# Side-chain swaps in a minibinder against a cold shock protein

The starting design was a helical, 84-residue minibinder set against the exposed aromatic strands of a cold shock protein from Desulfobacterales.

Target sequence: MSNGIVKWFSESKGFGFIEHAGGGKDVFVHHSGINASGFKVLNEGDHVSFDIEDGPKGPSAANVTVI

Starting design: SKENRRKAKKIARKYIKEVERIEKMNEKDMRIELRIQLKKAARELRGVSEDLREMIEKLYGQLESANIPFLAAVVLMVLEDVLQ

Predicted starting complex, target first:
């Protein structure tokens, strides 16, 4: 489990980037990875917890929860 | 407008080909070429699609902080959505 701050999120496109609290590269988040019922959006500056999924293209955020 | 949607699709097709070429490069060269091509795309989108131009500029802003191969895949996703 990792922590970060939402750098930006496009509601219309359903994705954005999270600045990782531990440093390193910003982490991609797709709306399908947001852990919320209903409307899955994030706001710039939201504090989030998340898991990192490694994929063939690189890491992305999963189980993203606003804290 | 229909004319602006047609222009945006033409621009998207052009830059899909460029990013597909870039995806075959090593990461250092990929970053350099993405910087060039995203800036060109943003300029071509002025007065055509401000929403797409703004998204391209946001992705341009990720060049120093995101995983580059993943960023290239995201750029393709955005451009391919224009063709839908």
């Amino acid at each position: 489990m990792s922590n970060g701050i939402v750098k930006w999120f496009s509601e219309s496109k359903g994705f954005g980037f999270i600045e990782h609290a531990g440093g390193g590269k910003d982490v991609f988040v797709h709306h399908s990875g947001i852990n919320a019922s209903g409307f899955k959006v994030l706001n710039e500056g939201d504090h989030v917890s998340f898991d990192i999924e490694d994929g063939p293209k690189g890491p992305s955020a999963a189980n993203v929860t606003v804290i | 407008s229909k004319e602006n949607r047609r222009k945006a699709k033409k621009i998207a097709r052009k830059y899909i080909k460029e990013v597909e070429r870039i995806e075959k490069m090593n990461e250092k060269d990929m970053r350099i070429e993405l910087r060039i091509q995203l800036k060109k795309a943003a300029r071509e989108l002025r007065g055509v699609s401000e929403d797409l131009r703004e998204m391209i500029e946001k992705l341009y802003g990720q060049l120093e902080s995101a995983n580059i191969p993943f960023l290239a895949a995201v750029v393709l996703m955005v451009l391919e959505d224009v063709l839908q």

Binder helix 3 lay across target W8, helix 4 covered target F15 and F28, and the loop between them hydrogen-bonded to target K7 and D26. All structures and changes in binding came from computation, not experiment. Each design was compared with its parent, the best design up to that point.

## R31->K

Binder R31, in helix 2, sat near another positive residue, target K25. Lysine left predicted binding about the same. It kept the charge and made no lasting contact, suggesting that this position mattered little.

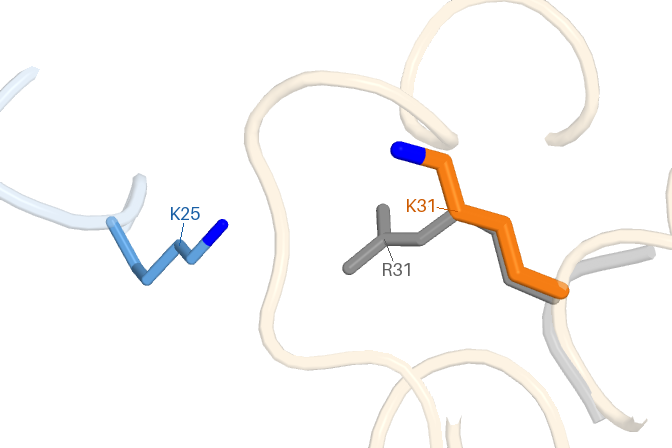
R31->K beside target K25, with the old side chain gray, the new one orange and target residues blue. Throughout, dashed lines are the polar contacts of just the one model drawn; a bond that most other predictions lack is treated as absent in the text.

## S65->Y and D81->E

Binder loop residue S65 hydrogen-bonded to target K7 and D26, while D81 in helix 4 grazed target K13. The design scored level with the parent. Y65 lost the side-chain hydrogen bonds but rested against D26 and kept the backbone bond to it, which may have compensated. E81 remained peripheral.

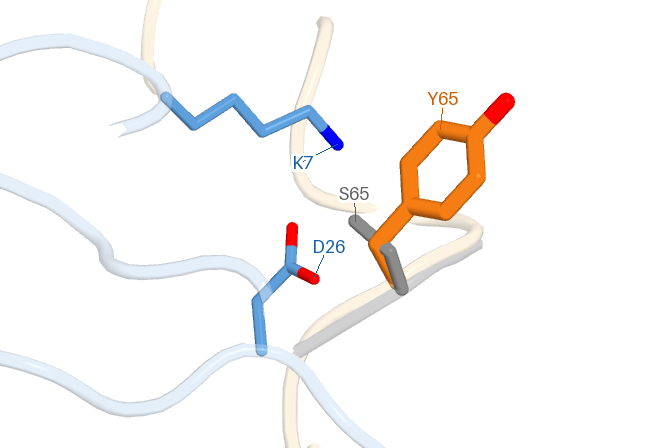
S65->Y with target K7 and D26.

## V74->I

Binder V74, in helix 4, packed against target F15 and F28. Isoleucine made no appreciable difference to the score. It also reached target F17, and binder F70 met target P59, but these added contacts brought no evident benefit.

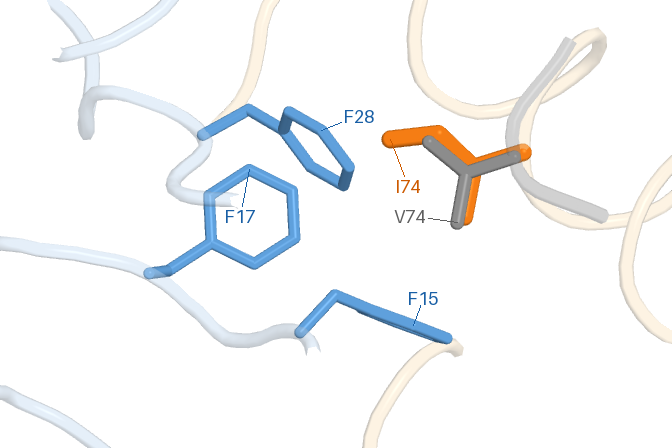
V74->I with target F15, F17 and F28.

## L59->I

Binder L59, in helix 3, rested on target W8. The swap was predicted to weaken binding. I59 had no consistent target contact, perhaps because branching nearer the backbone left it short of the tryptophan ring.

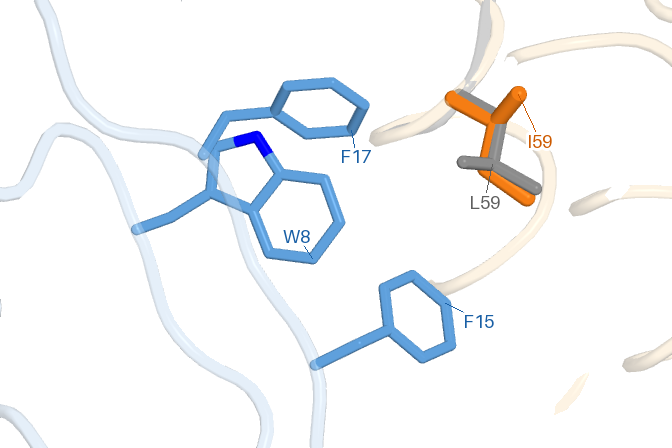
L59->I with target W8, F15 and F17.

## A66->T and P69->K

Binder loop residue A66 lay against target F17, and P69 in helix 4 skimmed target K57. The pair was predicted to strengthen binding, and this design became the parent. T66 stayed on F17, K69 had no stable partner, and binder Q62 gained a hydrogen bond to target K7. A fuller loop residue or the removal of proline may have adjusted the fit, but neither swap was tested alone.

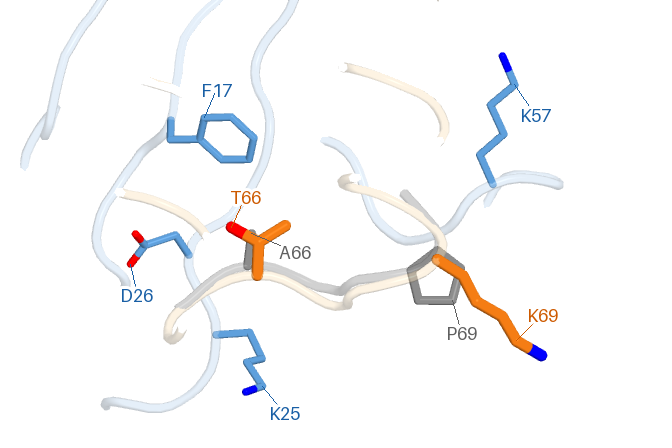
A66->T and P69->K with target F17, K25, D26 and K57.

## L59->Y

Binder L59, still touching target W8, was replaced with tyrosine. The result was far inferior by the score. The complex could not be modelled reliably, so no contacts explain the loss, though the ring may have been too bulky.

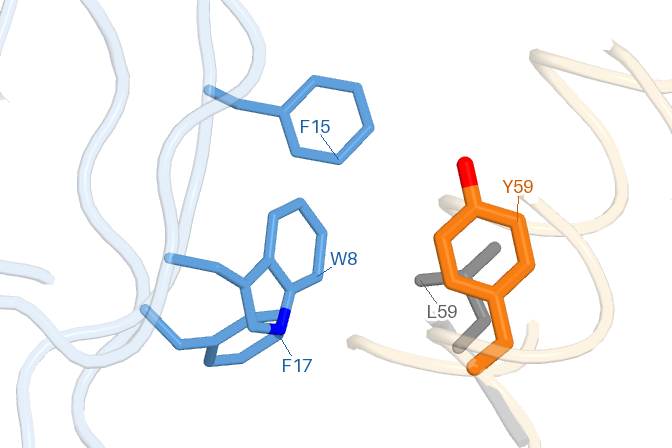
L59->Y with target W8, F15 and F17.

## F70->V

Binder F70, in helix 4, spanned target F17 and F28 and the target loop residues K57 and G58. Valine proved superior by the score and was carried forward. V70 nestled against target F28, G58 and P59, and binder E64 gained a backbone hydrogen bond to target K25. A compact, branched hydrophobe plausibly let the neighbouring binder loop settle closer.

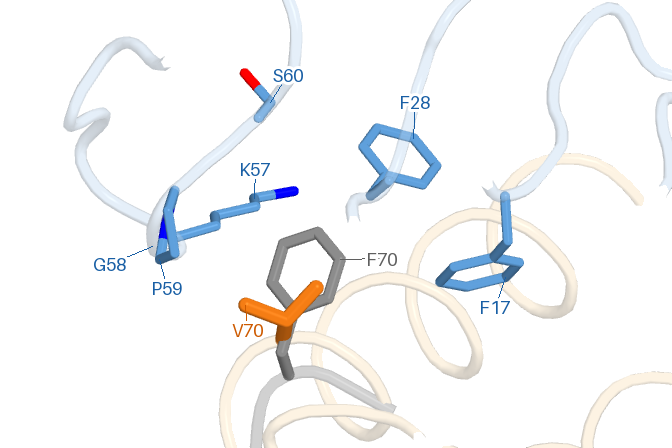
F70->V with target F17, F28 and K57 through S60.

## K69->R and V70->I

Binder K69 brushed target K57, while V70 contacted target F28, G58 and P59. Predicted binding was essentially unchanged. R69 stayed marginal, and I70 kept valine's contacts while adding K57. Preserving the charge at one position and the branching at the other probably preserved the fit.

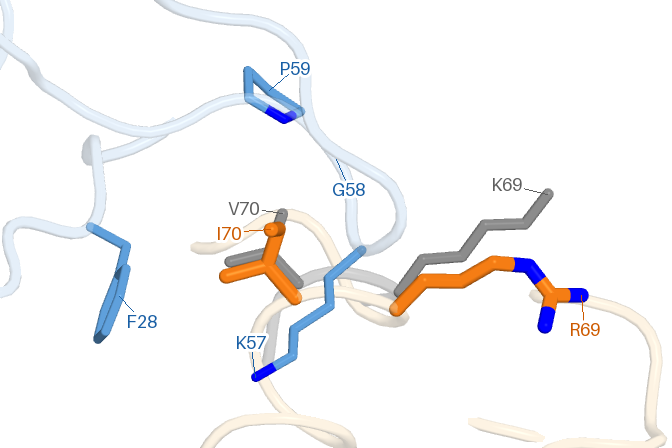
K69->R and V70->I with target F28, K57, G58 and P59.

## L59->G and V70->L

In this parent, binder L59 touched target W8 and F15, and V70 sat against target F28, G58 and P59. The swaps were predicted to weaken binding greatly. G59 lost both aromatic contacts and L70 traded G58 and P59 for target K57, although binder M55 reached target S10. Glycine can leave a cavity and loosen a helix, but the leucine may also have contributed.

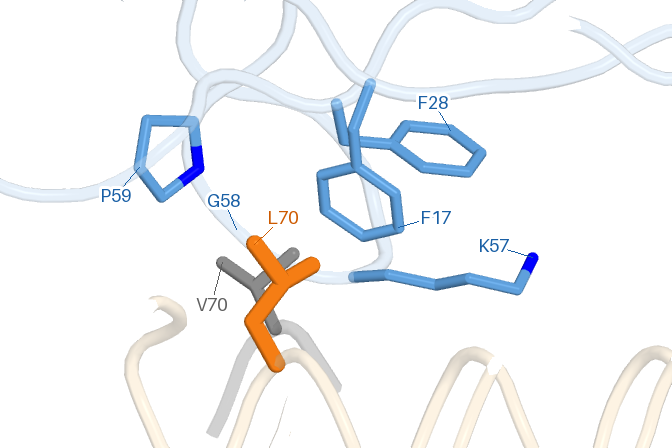
V70->L with target F17, F28, K57, G58 and P59.

## D51->Q and V70->Y

Binder D51, in helix 3, had no regular target partner, whereas V70 occupied the patch formed by target F28, G58 and P59. By the score, this design was far inferior. Q51 hydrogen-bonded to target S12, and Y70 gained target K57 but lost P59. Excess bulk at position 70 would agree with valine's advantage over phenylalanine, though the two swaps were not separated.

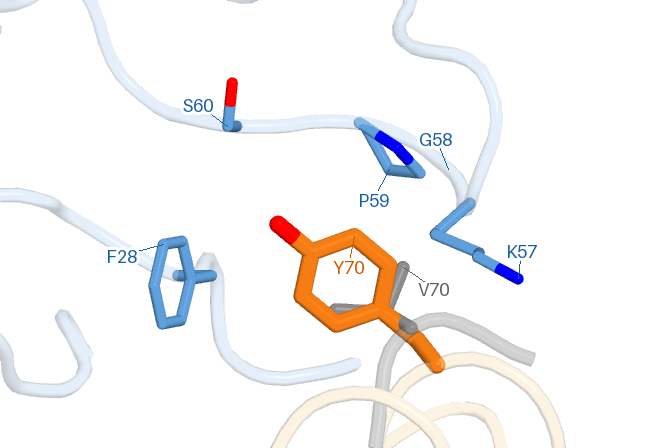
V70->Y with target F28 and K57 through S60.

## L59->I in the later parent

Binder L59, lying on target W8 and F15, was again changed to isoleucine. This time the score was comparable to the parent's, and leucine stayed. I59 only grazed F15. The cost of this swap apparently depended on the surrounding interface, for reasons the contacts did not reveal.

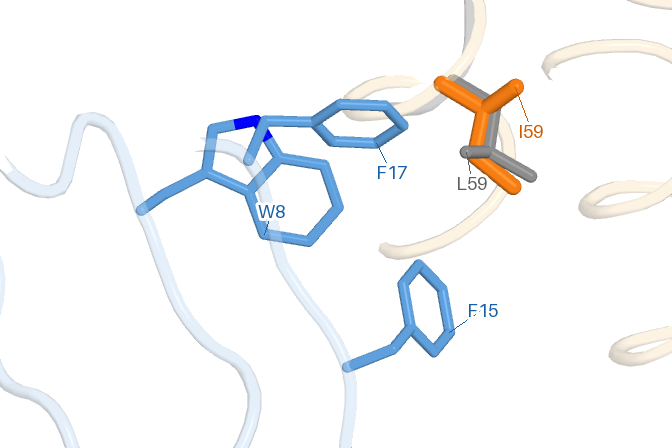
L59->I with target W8, F15 and F17.

## K58->Q and L71->F

Binder K58 in helix 3 leaned on target W8, and L71 in helix 4 just reached target F17. The pair had little predicted effect on binding. Q58 still met W8, F71 found no firm contact, and binder Q62 stopped packing against W8. Lysine's charge therefore seemed dispensable here.

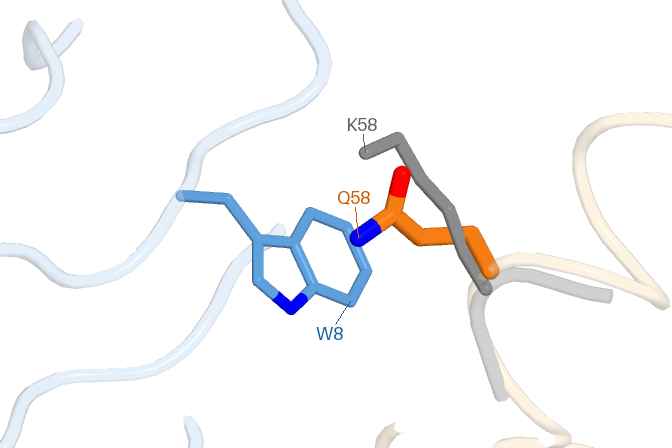
K58->Q with target W8.

## N67->A and V70->A

Binder loop residue N67 lightly touched target K25, and V70 packed against target F28, G58 and P59. The double alanine design was inferior by the score. A67 remained marginal, while A70 lost valine's contacts and merely brushed target K57. Too little bulk at position 70 was the likelier cause, although an effect on the loop could not be excluded.

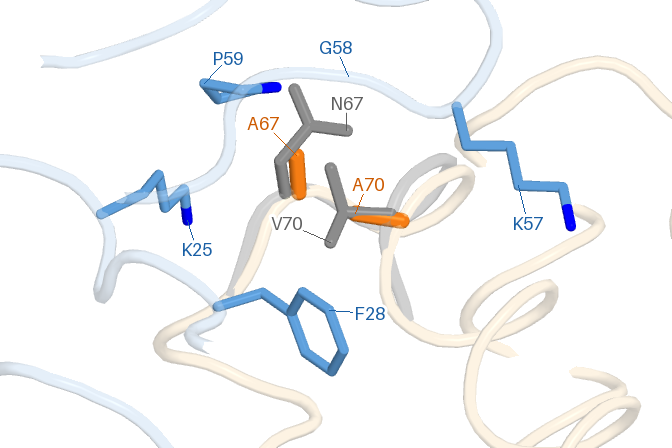
N67->A and V70->A with target K25, F28, K57, G58 and P59.

## V74->Q

Binder V74 bridged target F15 and F28. Glutamine was predicted to weaken binding. Q74 retained only F28, and binder L59 slipped off target W8. A polar amide probably suited this aromatic surface less well than valine or isoleucine did.

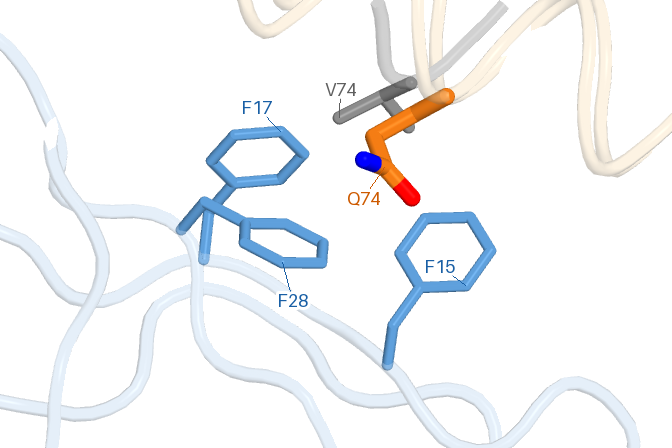
V74->Q with target F15, F17 and F28.

## T66->N and K69->D

Binder T66 rested on target F17, with K69 at the fringe of target K57. Together, the swaps gave an inferior score. N66 and D69 kept much the same contacts, leaving the loss unexplained. Asparagine's greater polarity beside the phenyl ring was one possibility.

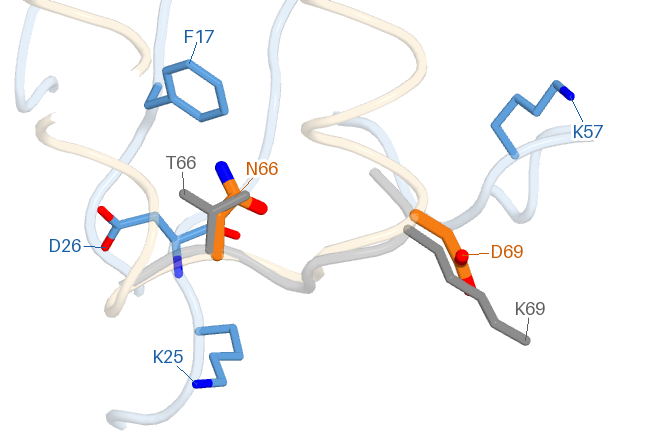
T66->N and K69->D with target F17, K25, D26 and K57.

## K69->E and A73->Q

In helix 4, binder K69 skimmed target K57 and A73 packed against it. The design was neither superior nor inferior by the score. Q73 kept that packing, and E69 formed no persistent contact despite its complementary charge. This edge of the interface appeared tolerant.

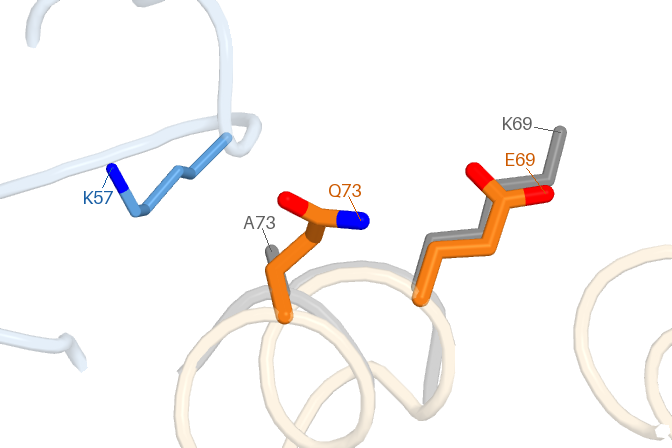
K69->E and A73->Q with target K57.

## Q62->R

Binder Q62, in helix 3, hydrogen-bonded to target K7, W8 and D26 and packed against target W8 and F17. Arginine was predicted to weaken binding sharply. R62 kept F17 and formed a salt bridge with D26, but lost W8 and brought positive charge near K7, which also lost its bond to binder S65. Glutamine's amide both donates and accepts hydrogen bonds, a role that arginine's side chain, a donor only, probably could not fill. A new backbone bond between binder V70 and target K57 did not offset the loss.

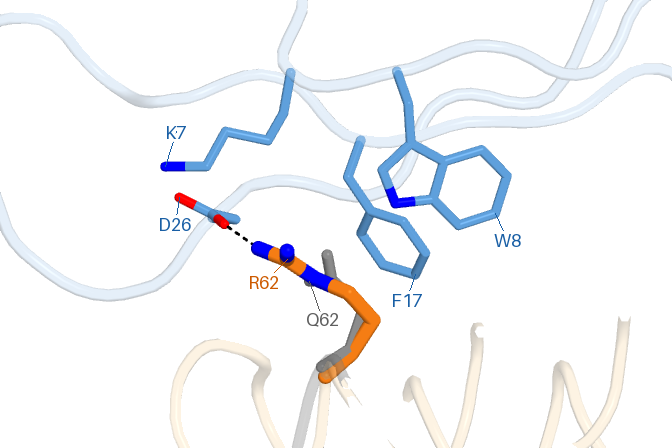
Q62->R with target K7, W8, F17 and D26.

## Final design: A66->T, P69->K and F70->V

The best design carried these three swaps. It was superior to the start by the score, and its interface was modelled with confidence.

Final sequence: SKENRRKAKKIARKYIKEVERIEKMNEKDMRIELRIQLKKAARELRGVSEDLREMIEKLYGQLESTNIKVLAAVVLMVLEDVLQ

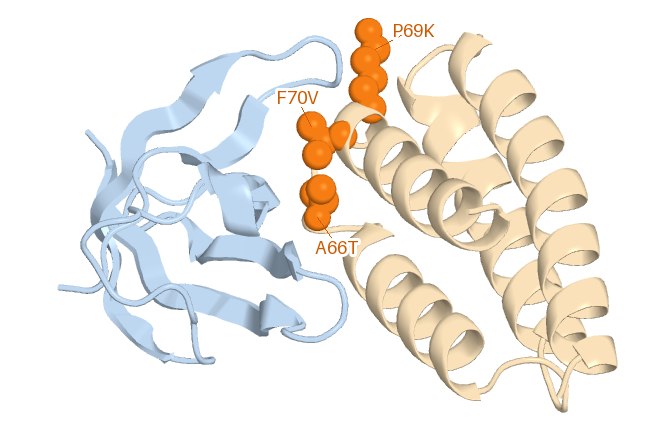
The final complex, with the target pale blue, the binder pale orange and the swapped side chains as orange spheres.

The predictions favored hydrophobic cover for target W8, F15, F17 and F28, supplied by binder M55, L59, V70, V74, M77 and V78. Leucine was the most dependable residue at binder position 59, and valine or isoleucine suited positions 70 and 74. Beside this core, they favored glutamine at 62 to link target K7, W8 and D26, along with the T66 and K69 pair. Peripheral binder positions such as 31, 73 and 81 tolerated the swaps tried.

The predictions argued against arginine at 62, tyrosine at 59, glutamine at 74 and phenylalanine at 70. Paired swaps also cast doubt on glycine at 59, on alanine, leucine or tyrosine at 70, and on N66 with D69. Overall, they favored closely fitting aliphatic side chains and an intact hydrogen-bond network over added bulk.